Researcher: The target is acyl carrier protein, with this sequence: MERQEIIEGLVEILKTVRTVDQEKLVNITEETDFIADLGTPSTEMINIAAKTEQKFGIEFDDDDIDDLGSKVKDVVDLIVRTQAKG

The starting minibinder is: SNRRIAELRAKLVAIVESVRDGKLAPDNETIEEVTEIFTEWGELGITSAQLDLVDDDLAEIQKTANPPAAELIRFALFFTRHFRRQ

The predicted pose of the binder on its target:
């Protein structure tokens, strides 16, 4: 998948996250920080990861989620890396 | 606070058991409910000892889990590890 397609999928996931200000979703880039820019609690990163696994049909290793950064590019990189394994 | 922590623990168990029993779909809304439980636990200051009890409950359900419940338990366990790393 192209990175932009992945980002679009992540935006669809963010629409389901109750703490996310929906108006901010129009400006999502790879440098967007889920915590600092979108104001989500750190527990939302785990929520986002779980929804990502379901949407993209992939399974992240435990260490990948445990070490996951809070930027959009961190999630995109993880998706690309995980798709390459499988 | 301890009463509310215990109420949320009972709620988590009920959600996982409902998914196992086919009474609740493991969809985005269910993931959101589990995330809200852990977010509130963080706000309430759940302790490592209280998280050990949550781990014990999840391990017990795991013994009879079907695939949907097992995935939800895997998701919940990311949260308990996340809190211990804080």
């Amino acid at each position: 998948m192209e990175r932009q397609e992945i980002i679009e999928g992540l935006v669809e996931i963010l629409k389901t996250v109750r703490t996310v200000d929906q108006e901010k979703l129009v400006n999502i880039t790879e440098e967007t920080d889920f915590i600092a820019d979108l104001g989500t609690p750190s527990t939302e990163m785990i929520n986002i990861a779980a929804k990502t696994e379901q949407k993209f049909g992939i399974e992240f290793d435990d260490d990948d989620i445990d070490d996951l950064g809070s930027k959009v590019k961190d999630v995109v990189d993880l998706i690309v890396r995980t798709q390459a394994k499988g | 606070s301890n009463r509310r922590i215990a109420e949320l623990r009972a709620k988590l168990v009920a959600i996982v058991e409902s998914v196992r029993d086919g009474k609740l779909a493991p969809d985005n809304e269910t993931i959101e409910e589990v995330t809200e439980i852990f977010t509130e636990w963080g706000e309430l200051g759940i302790t490592s000892a209280q998280l050990d009890l949550v781990d014990d409950d999840l391990a017990e359900i795991q013994k009879t889990a079907n695939p949907p419940a097992a995935e939800l338990i895997r998701f919940a366990l990311f949260f308990t590890r996340h809190f211990r790393r804080q």

Modeller: All structures and outcomes here are computed predictions, with no experimental confirmation.

Researcher: Arg81Gln replaces a binder arginine that forms salt bridges with target Asp62 and Asp66. For predicted binding, is it an upgrade or a downgrade?

Modeller: A downgrade, so the starting design remains the incumbent, the best so far and the base for the next change. The variant has no reliable placement on the target. Neutral glutamine probably serves this acidic patch poorly.

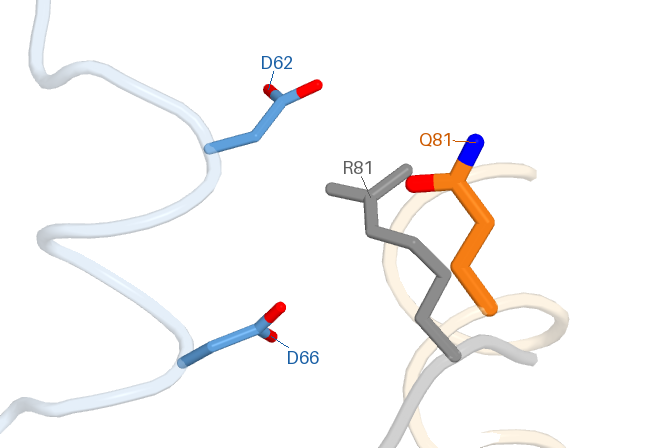
Arg81Gln beside target Asp62 and Asp66, with the old side chain gray, the new one orange and target residues blue. Dashes in these pictures mark polar contacts in a single prediction; the text follows the consensus of the predictions, so the two can differ.

Researcher: Binder Ile31, in helix 2, rests against target Ala50 and Lys51. Does Ile31Asp enhance predicted affinity, reduce it, or count as neutral?

Modeller: Neutral, so isoleucine stays. Aspartate still touches Lys51, but the pose shifts. Binder Asn28 gains hydrogen bonds to the target, while binder Pro26 loses a hydrogen bond and Glu32 a salt bridge. These may cancel out.

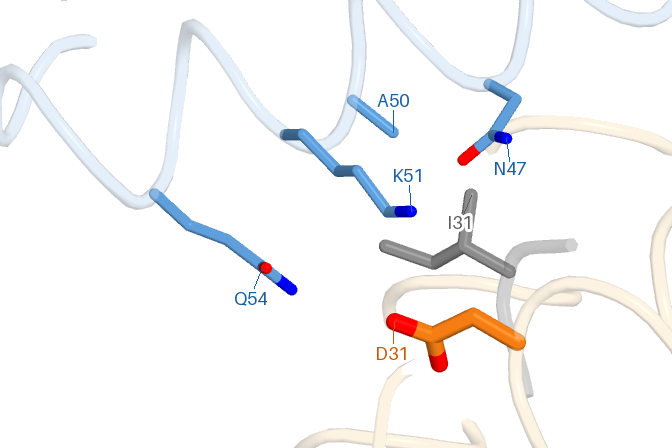
Ile31Asp with target Asn47, Ala50, Lys51 and Gln54.

Researcher: In helix 4, binder Phe79 lies against target Thr43 and Ile46. Is Phe79Tyr predicted to improve on the incumbent?

Modeller: No, it is a step backward, and the binding geometry becomes uncertain. Tyrosine adds only a hydroxyl, which may be hard to accommodate here.

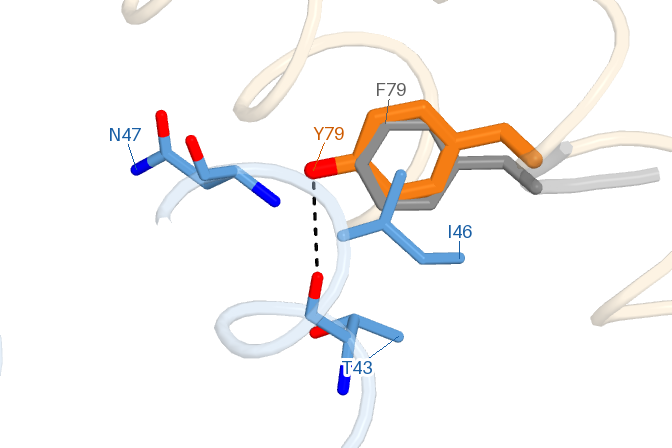
Phe79Tyr with target Thr43, Ile46 and Asn47.

Researcher: Binder Asn28, in helix 2, touches target Lys51. Tighter or looser predicted binding after Asn28Glu?

Modeller: Looser. An acid near lysine sounds attractive, but no dependable pose emerges, so the contacts offer no explanation.

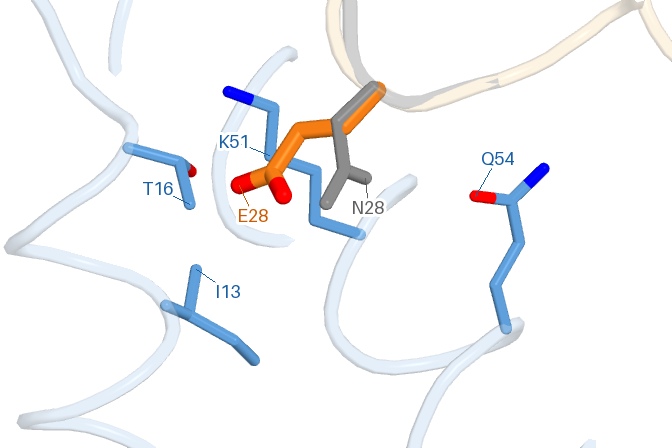
Asn28Glu overlaid on the earlier pose, near target Thr16, Lys51 and Gln54.

Researcher: Asn28His puts a ring at that same contact with target Lys51. A predicted upgrade or downgrade?

Modeller: A downgrade, again with uncertain placement. Both replacements are larger than asparagine, so space may be limited.

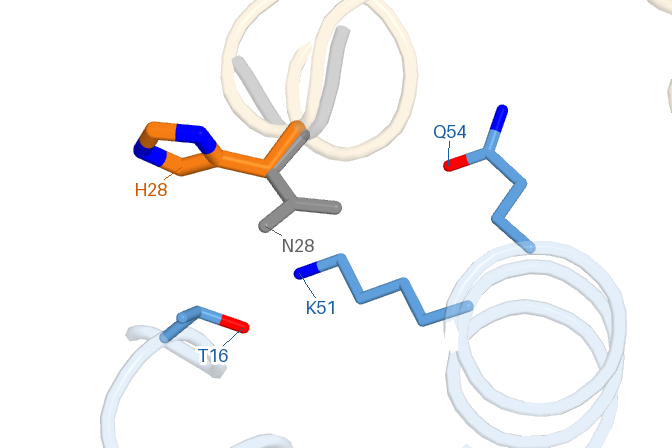
Asn28His overlaid on the earlier pose, near target Thr16, Lys51 and Gln54.

Researcher: Binder Glu32, in helix 2, hydrogen-bonds to the target's Asn47 and Arg18 backbone, and pairs with its Lys51, but sits near its like-charged Glu44. How would you classify Glu32Trp?

Modeller: As affinity-reducing in the prediction, with no trustworthy pose. A bulky, largely nonpolar ring probably cannot take over that polar network.

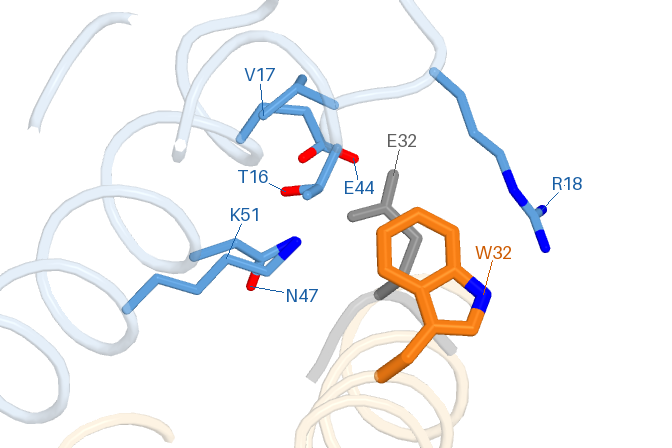
Glu32Trp with target Arg18, Glu44, Asn47 and Lys51.

Researcher: Binder Arg85, in helix 4, leans on target Asp66 and hydrogen-bonds to its backbone. Is Arg85Lys a predicted improvement?

Modeller: No, roughly equal, and arginine stays. Lysine loses the packing but keeps the hydrogen bond and positive charge, which may be enough here.

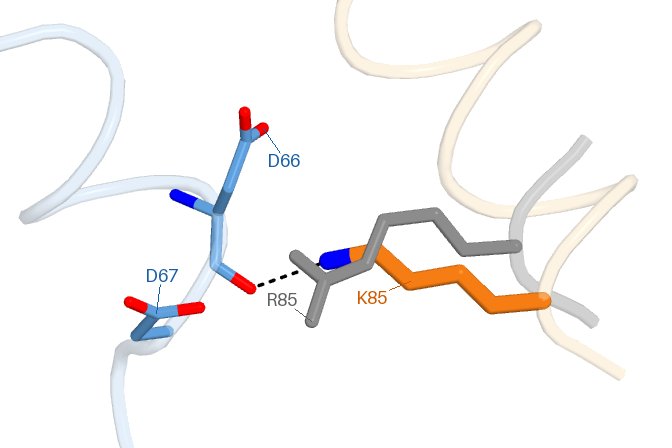
Arg85Lys with target Asp66 and Asp67.

Researcher: Binder Arg74, in helix 4, forms salt bridges with target Glu53 and Glu59 and a hydrogen bond to the target's Phe60 backbone. Tighter or looser after Arg74Glu?

Modeller: Predicted looser, without a settled arrangement of the complex. Reversing the charge likely turns attraction to those glutamates into repulsion.

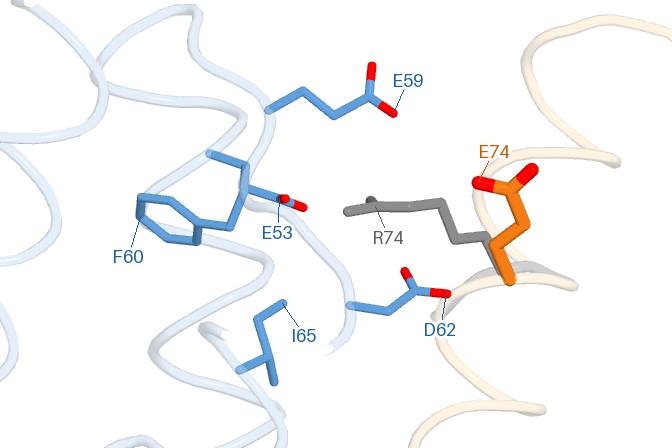
Arg74Glu overlaid on the earlier pose, near target Glu53, Glu59 and Phe60.

Researcher: Phe79Arg replaces the binder ring lying against target Thr43 and Ile46. Upgrade or downgrade?

Modeller: A predicted downgrade, and the binder cannot be placed with confidence. A flexible, charged side chain is probably a poor substitute for a nonpolar ring against isoleucine.

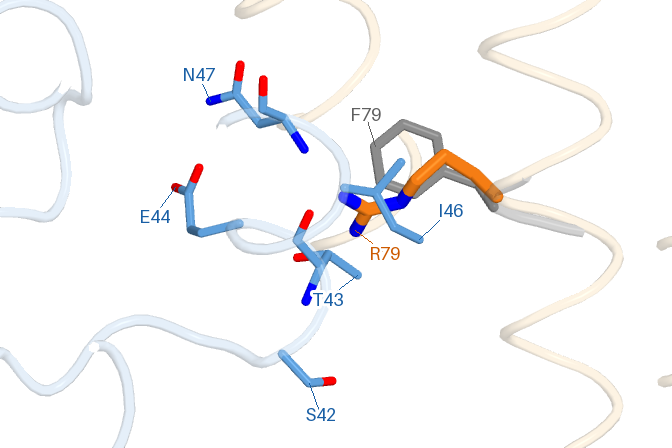
Phe79Arg overlaid on the earlier pose, near target Thr43, Glu44 and Ile46.

Researcher: Ile31Leu reshapes the binder side chain touching target Ala50 and Lys51. Is it affinity-enhancing, affinity-reducing or neutral?

Modeller: Strongly affinity-enhancing in the prediction, and this variant becomes the incumbent. Yet leucine only grazes target Asn47, Ala50 and Gln54. Binder Thr35 gains contact with target Glu44, while binder Pro26 loses its backbone hydrogen bond to Gln54. These contacts hardly explain the gain. Leucine generally suits helices better than isoleucine, which branches next to the backbone, and that may contribute.

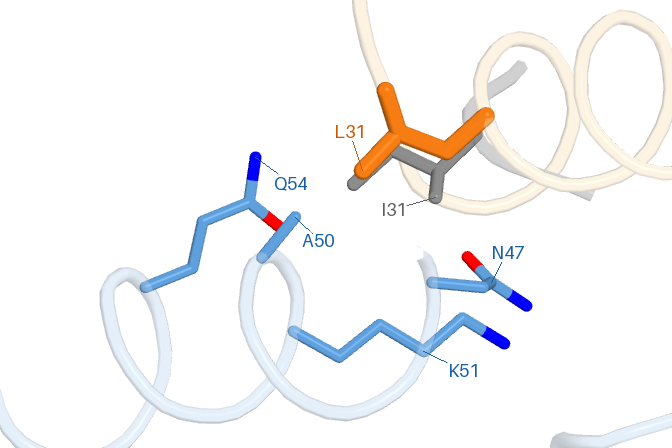
Ile31Leu with target Asn47, Ala50, Lys51 and Gln54.

Researcher: Binder Pro26, in a loop, now only brushes target Gln54. Tighter or looser after Pro26Val?

Modeller: Much tighter, as modelled, so valine joins Leu31 in the incumbent. The backbone hydrogen bond to Gln54 returns. Binder Asn28 and Leu31 gain contact with target Thr16 and Lys51 respectively, and binder Glu32 pairs with target Arg18. Removing proline's rigid ring may let the loop and neighboring helix settle against the target.

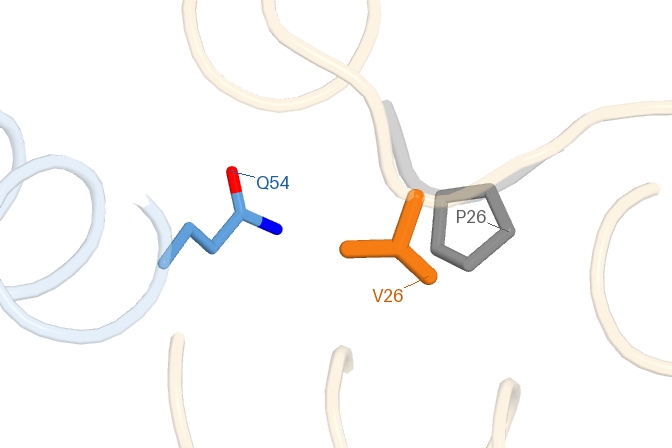
Pro26Val with target Gln54.

Researcher: In this incumbent, binder Phe79 still meets target Thr43 and Ile46. Is Phe79Tyr predicted to be an improvement here?

Modeller: No, a large step backward. Tyrosine keeps the packing and adds hydrogen bonds to the target backbone at Thr43 and Asn47, so the contacts don't explain the loss. Perhaps burying the hydroxyl, which strips away its water, costs more than those bonds repay.

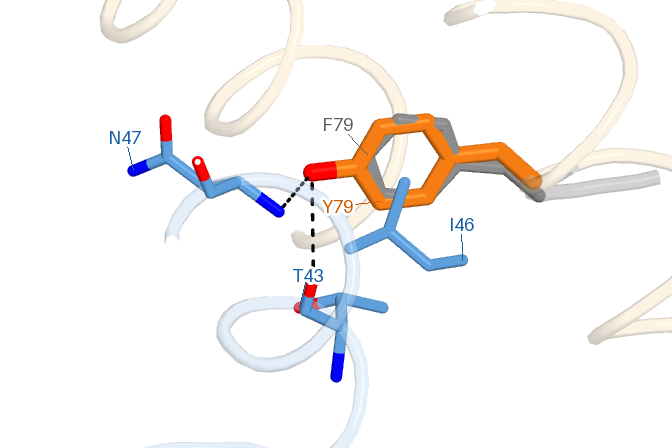
Phe79Tyr with target Thr43, Ile46 and Asn47.

Researcher: Binder Arg81 now has its salt bridge with target Asp66 alone. Tighter or looser after Arg81Lys?

Modeller: Predicted much looser, although lysine touches Asp66 and keeps the salt bridge. Charge alone seems insufficient. Arginine's longer reach and flat, hydrogen-bonding tip may matter.

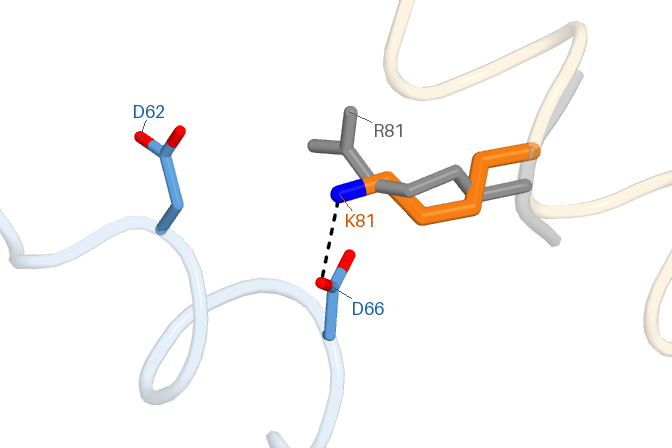
Arg81Lys with target Asp62 and Asp66.

Researcher: Binder Phe75, in helix 4, covers target Ile46, Asn47 and Ala50. Is Phe75Ser an upgrade or a downgrade?

Modeller: A large predicted downgrade, leaving no credible pose. Small, polar serine presumably cannot cover the largely nonpolar patch beneath the ring.

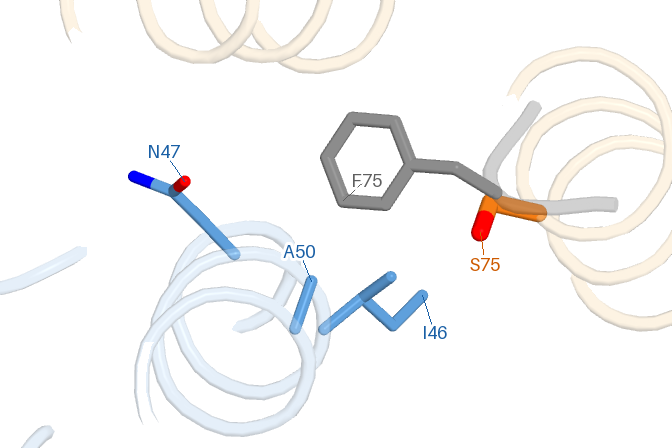
Phe75Ser overlaid on the earlier pose, near target Ile46, Asn47 and Ala50.

Researcher: Binder Glu36, in helix 2, lies along target Arg18 and forms a salt bridge with it. How does Glu36Asp classify?

Modeller: As affinity-reducing in the prediction. The salt bridge survives, but the packing against Arg18 goes, as does binder Asn28's contact with target Thr16. The shorter acid also sits near target Glu44. Lost packing, perhaps with some repulsion, is the likely cost.

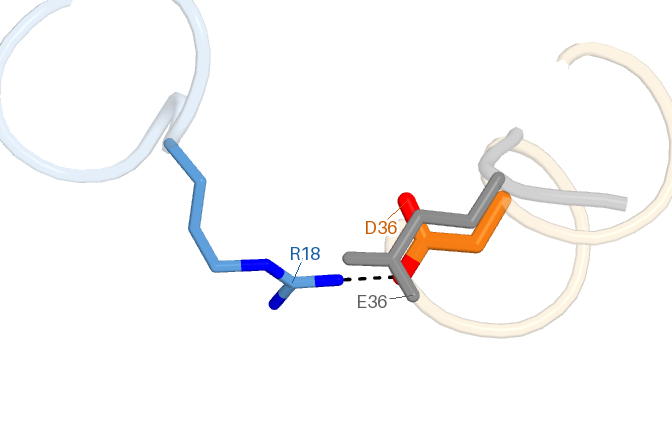
Glu36Asp with target Arg18.

Researcher: Binder Glu32 now pairs with the target's Arg18 and Lys51 and hydrogen-bonds to its Asn47, still close to its Glu44. Is Glu32Asn a predicted improvement?

Modeller: Yes, an improvement, and it enters the incumbent. Asparagine gives up the salt bridges but touches Arg18 and hydrogen-bonds to target Asn47, Lys51 and the Thr16 backbone. A compact, neutral amide probably serves this polar site without being repelled by Glu44, although binder Glu36 now sits near that acid.

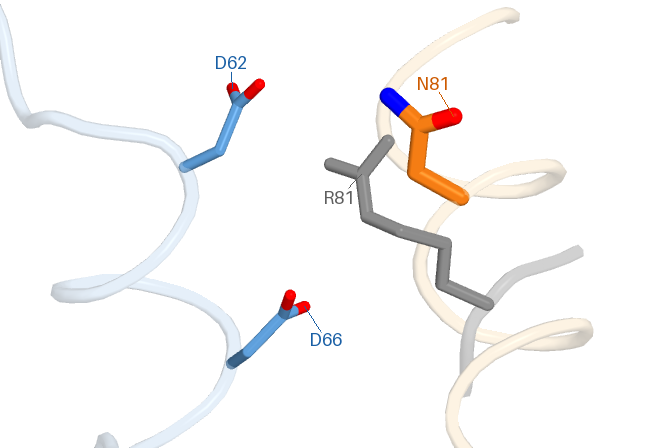
Arg81Asn with target Asp62 and Asp66.

Researcher: Before that Glu32Asn change comes Arg81Asn, made on the incumbent carrying only Val26 and Leu31. It replaces the binder arginine paired with target Asp66. Tighter or looser?

Modeller: Predicted much looser, so arginine stays. Asparagine scarcely reaches target Asp62, and the salt bridge is gone. Other contacts rearrange, with binder Val26 losing its hydrogen bond to target Gln54. Alongside glutamine and lysine, this suggests a need for both arginine's charge and its shape. The next comparison is against the incumbent that includes Glu32Asn.

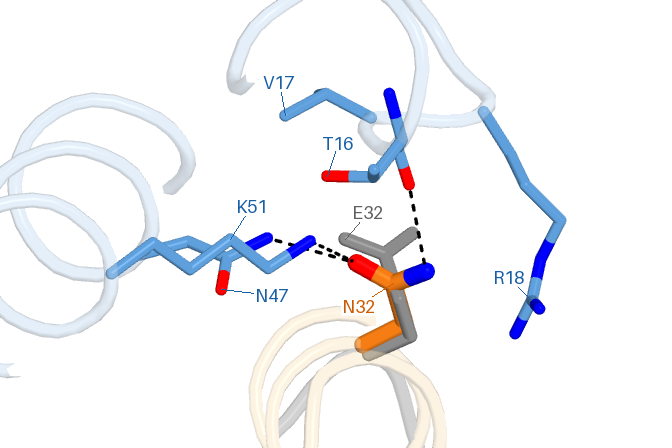
Glu32Asn with target Thr16, Arg18, Asn47 and Lys51.

Researcher: Binder Thr39, in helix 2, touches target Pro41 and hydrogen-bonds to target Thr43. Is Thr39Asn a predicted upgrade or downgrade?

Modeller: Neither; a sideways move, so threonine stays. Asparagine keeps the hydrogen bond, while the Pro41 contact and some packing by binder Asn32 and Thr35 disappear. Those contacts may contribute little.

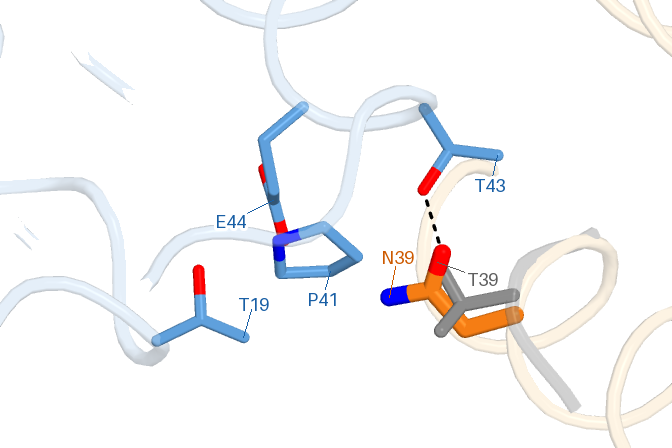
Thr39Asn with target Pro41, Thr43 and Glu44.

Researcher: Which design ranks best overall?

Modeller: The one carrying Pro26Val, Ile31Leu and Glu32Asn, predicted to bind far better than the start, with a confidently modelled interface: SNRRIAELRAKLVAIVESVRDGKLAVDNETLNEVTEIFTEWGELGITSAQLDLVDDDLAEIQKTANPPAAELIRFALFFTRHFRRQ

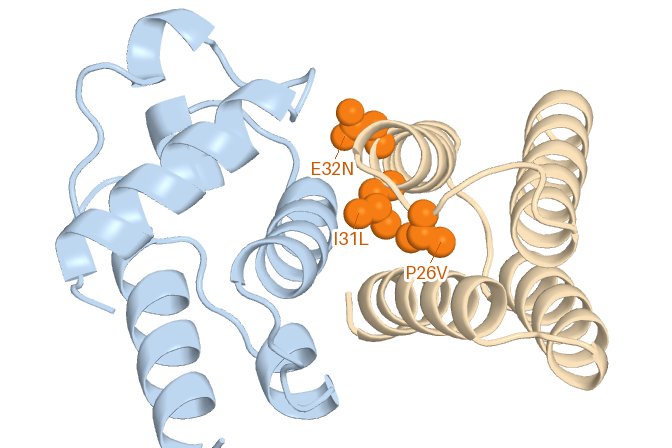
The whole final complex, with the target pale blue, the binder pale orange and side chains that differ from the start as orange spheres.

Researcher: What does this target want from a binder?

Modeller: On binder helix 4, the predictions favor phenylalanines at 75 and 79, covering the surface around target Ile46, and arginines at 74 and 81, facing target acids such as Glu53 and Asp66. Position 85 accepts arginine or lysine.

On helix 2, they favor leucine at 31, compact amides at 28 and 32 near target Thr16 and Lys51, and glutamate at 36 reaching target Arg18. Either threonine or asparagine supplies the hydrogen bond at 39. In the preceding loop, valine is preferred to proline at 26.

They argue against serine at 75, a hydroxyl or positive charge at 79, charge reversal at 74, larger residues at 28, tryptophan at 32 and a shorter acid at 36. At 81, even lysine is predicted to be a poor substitute for arginine.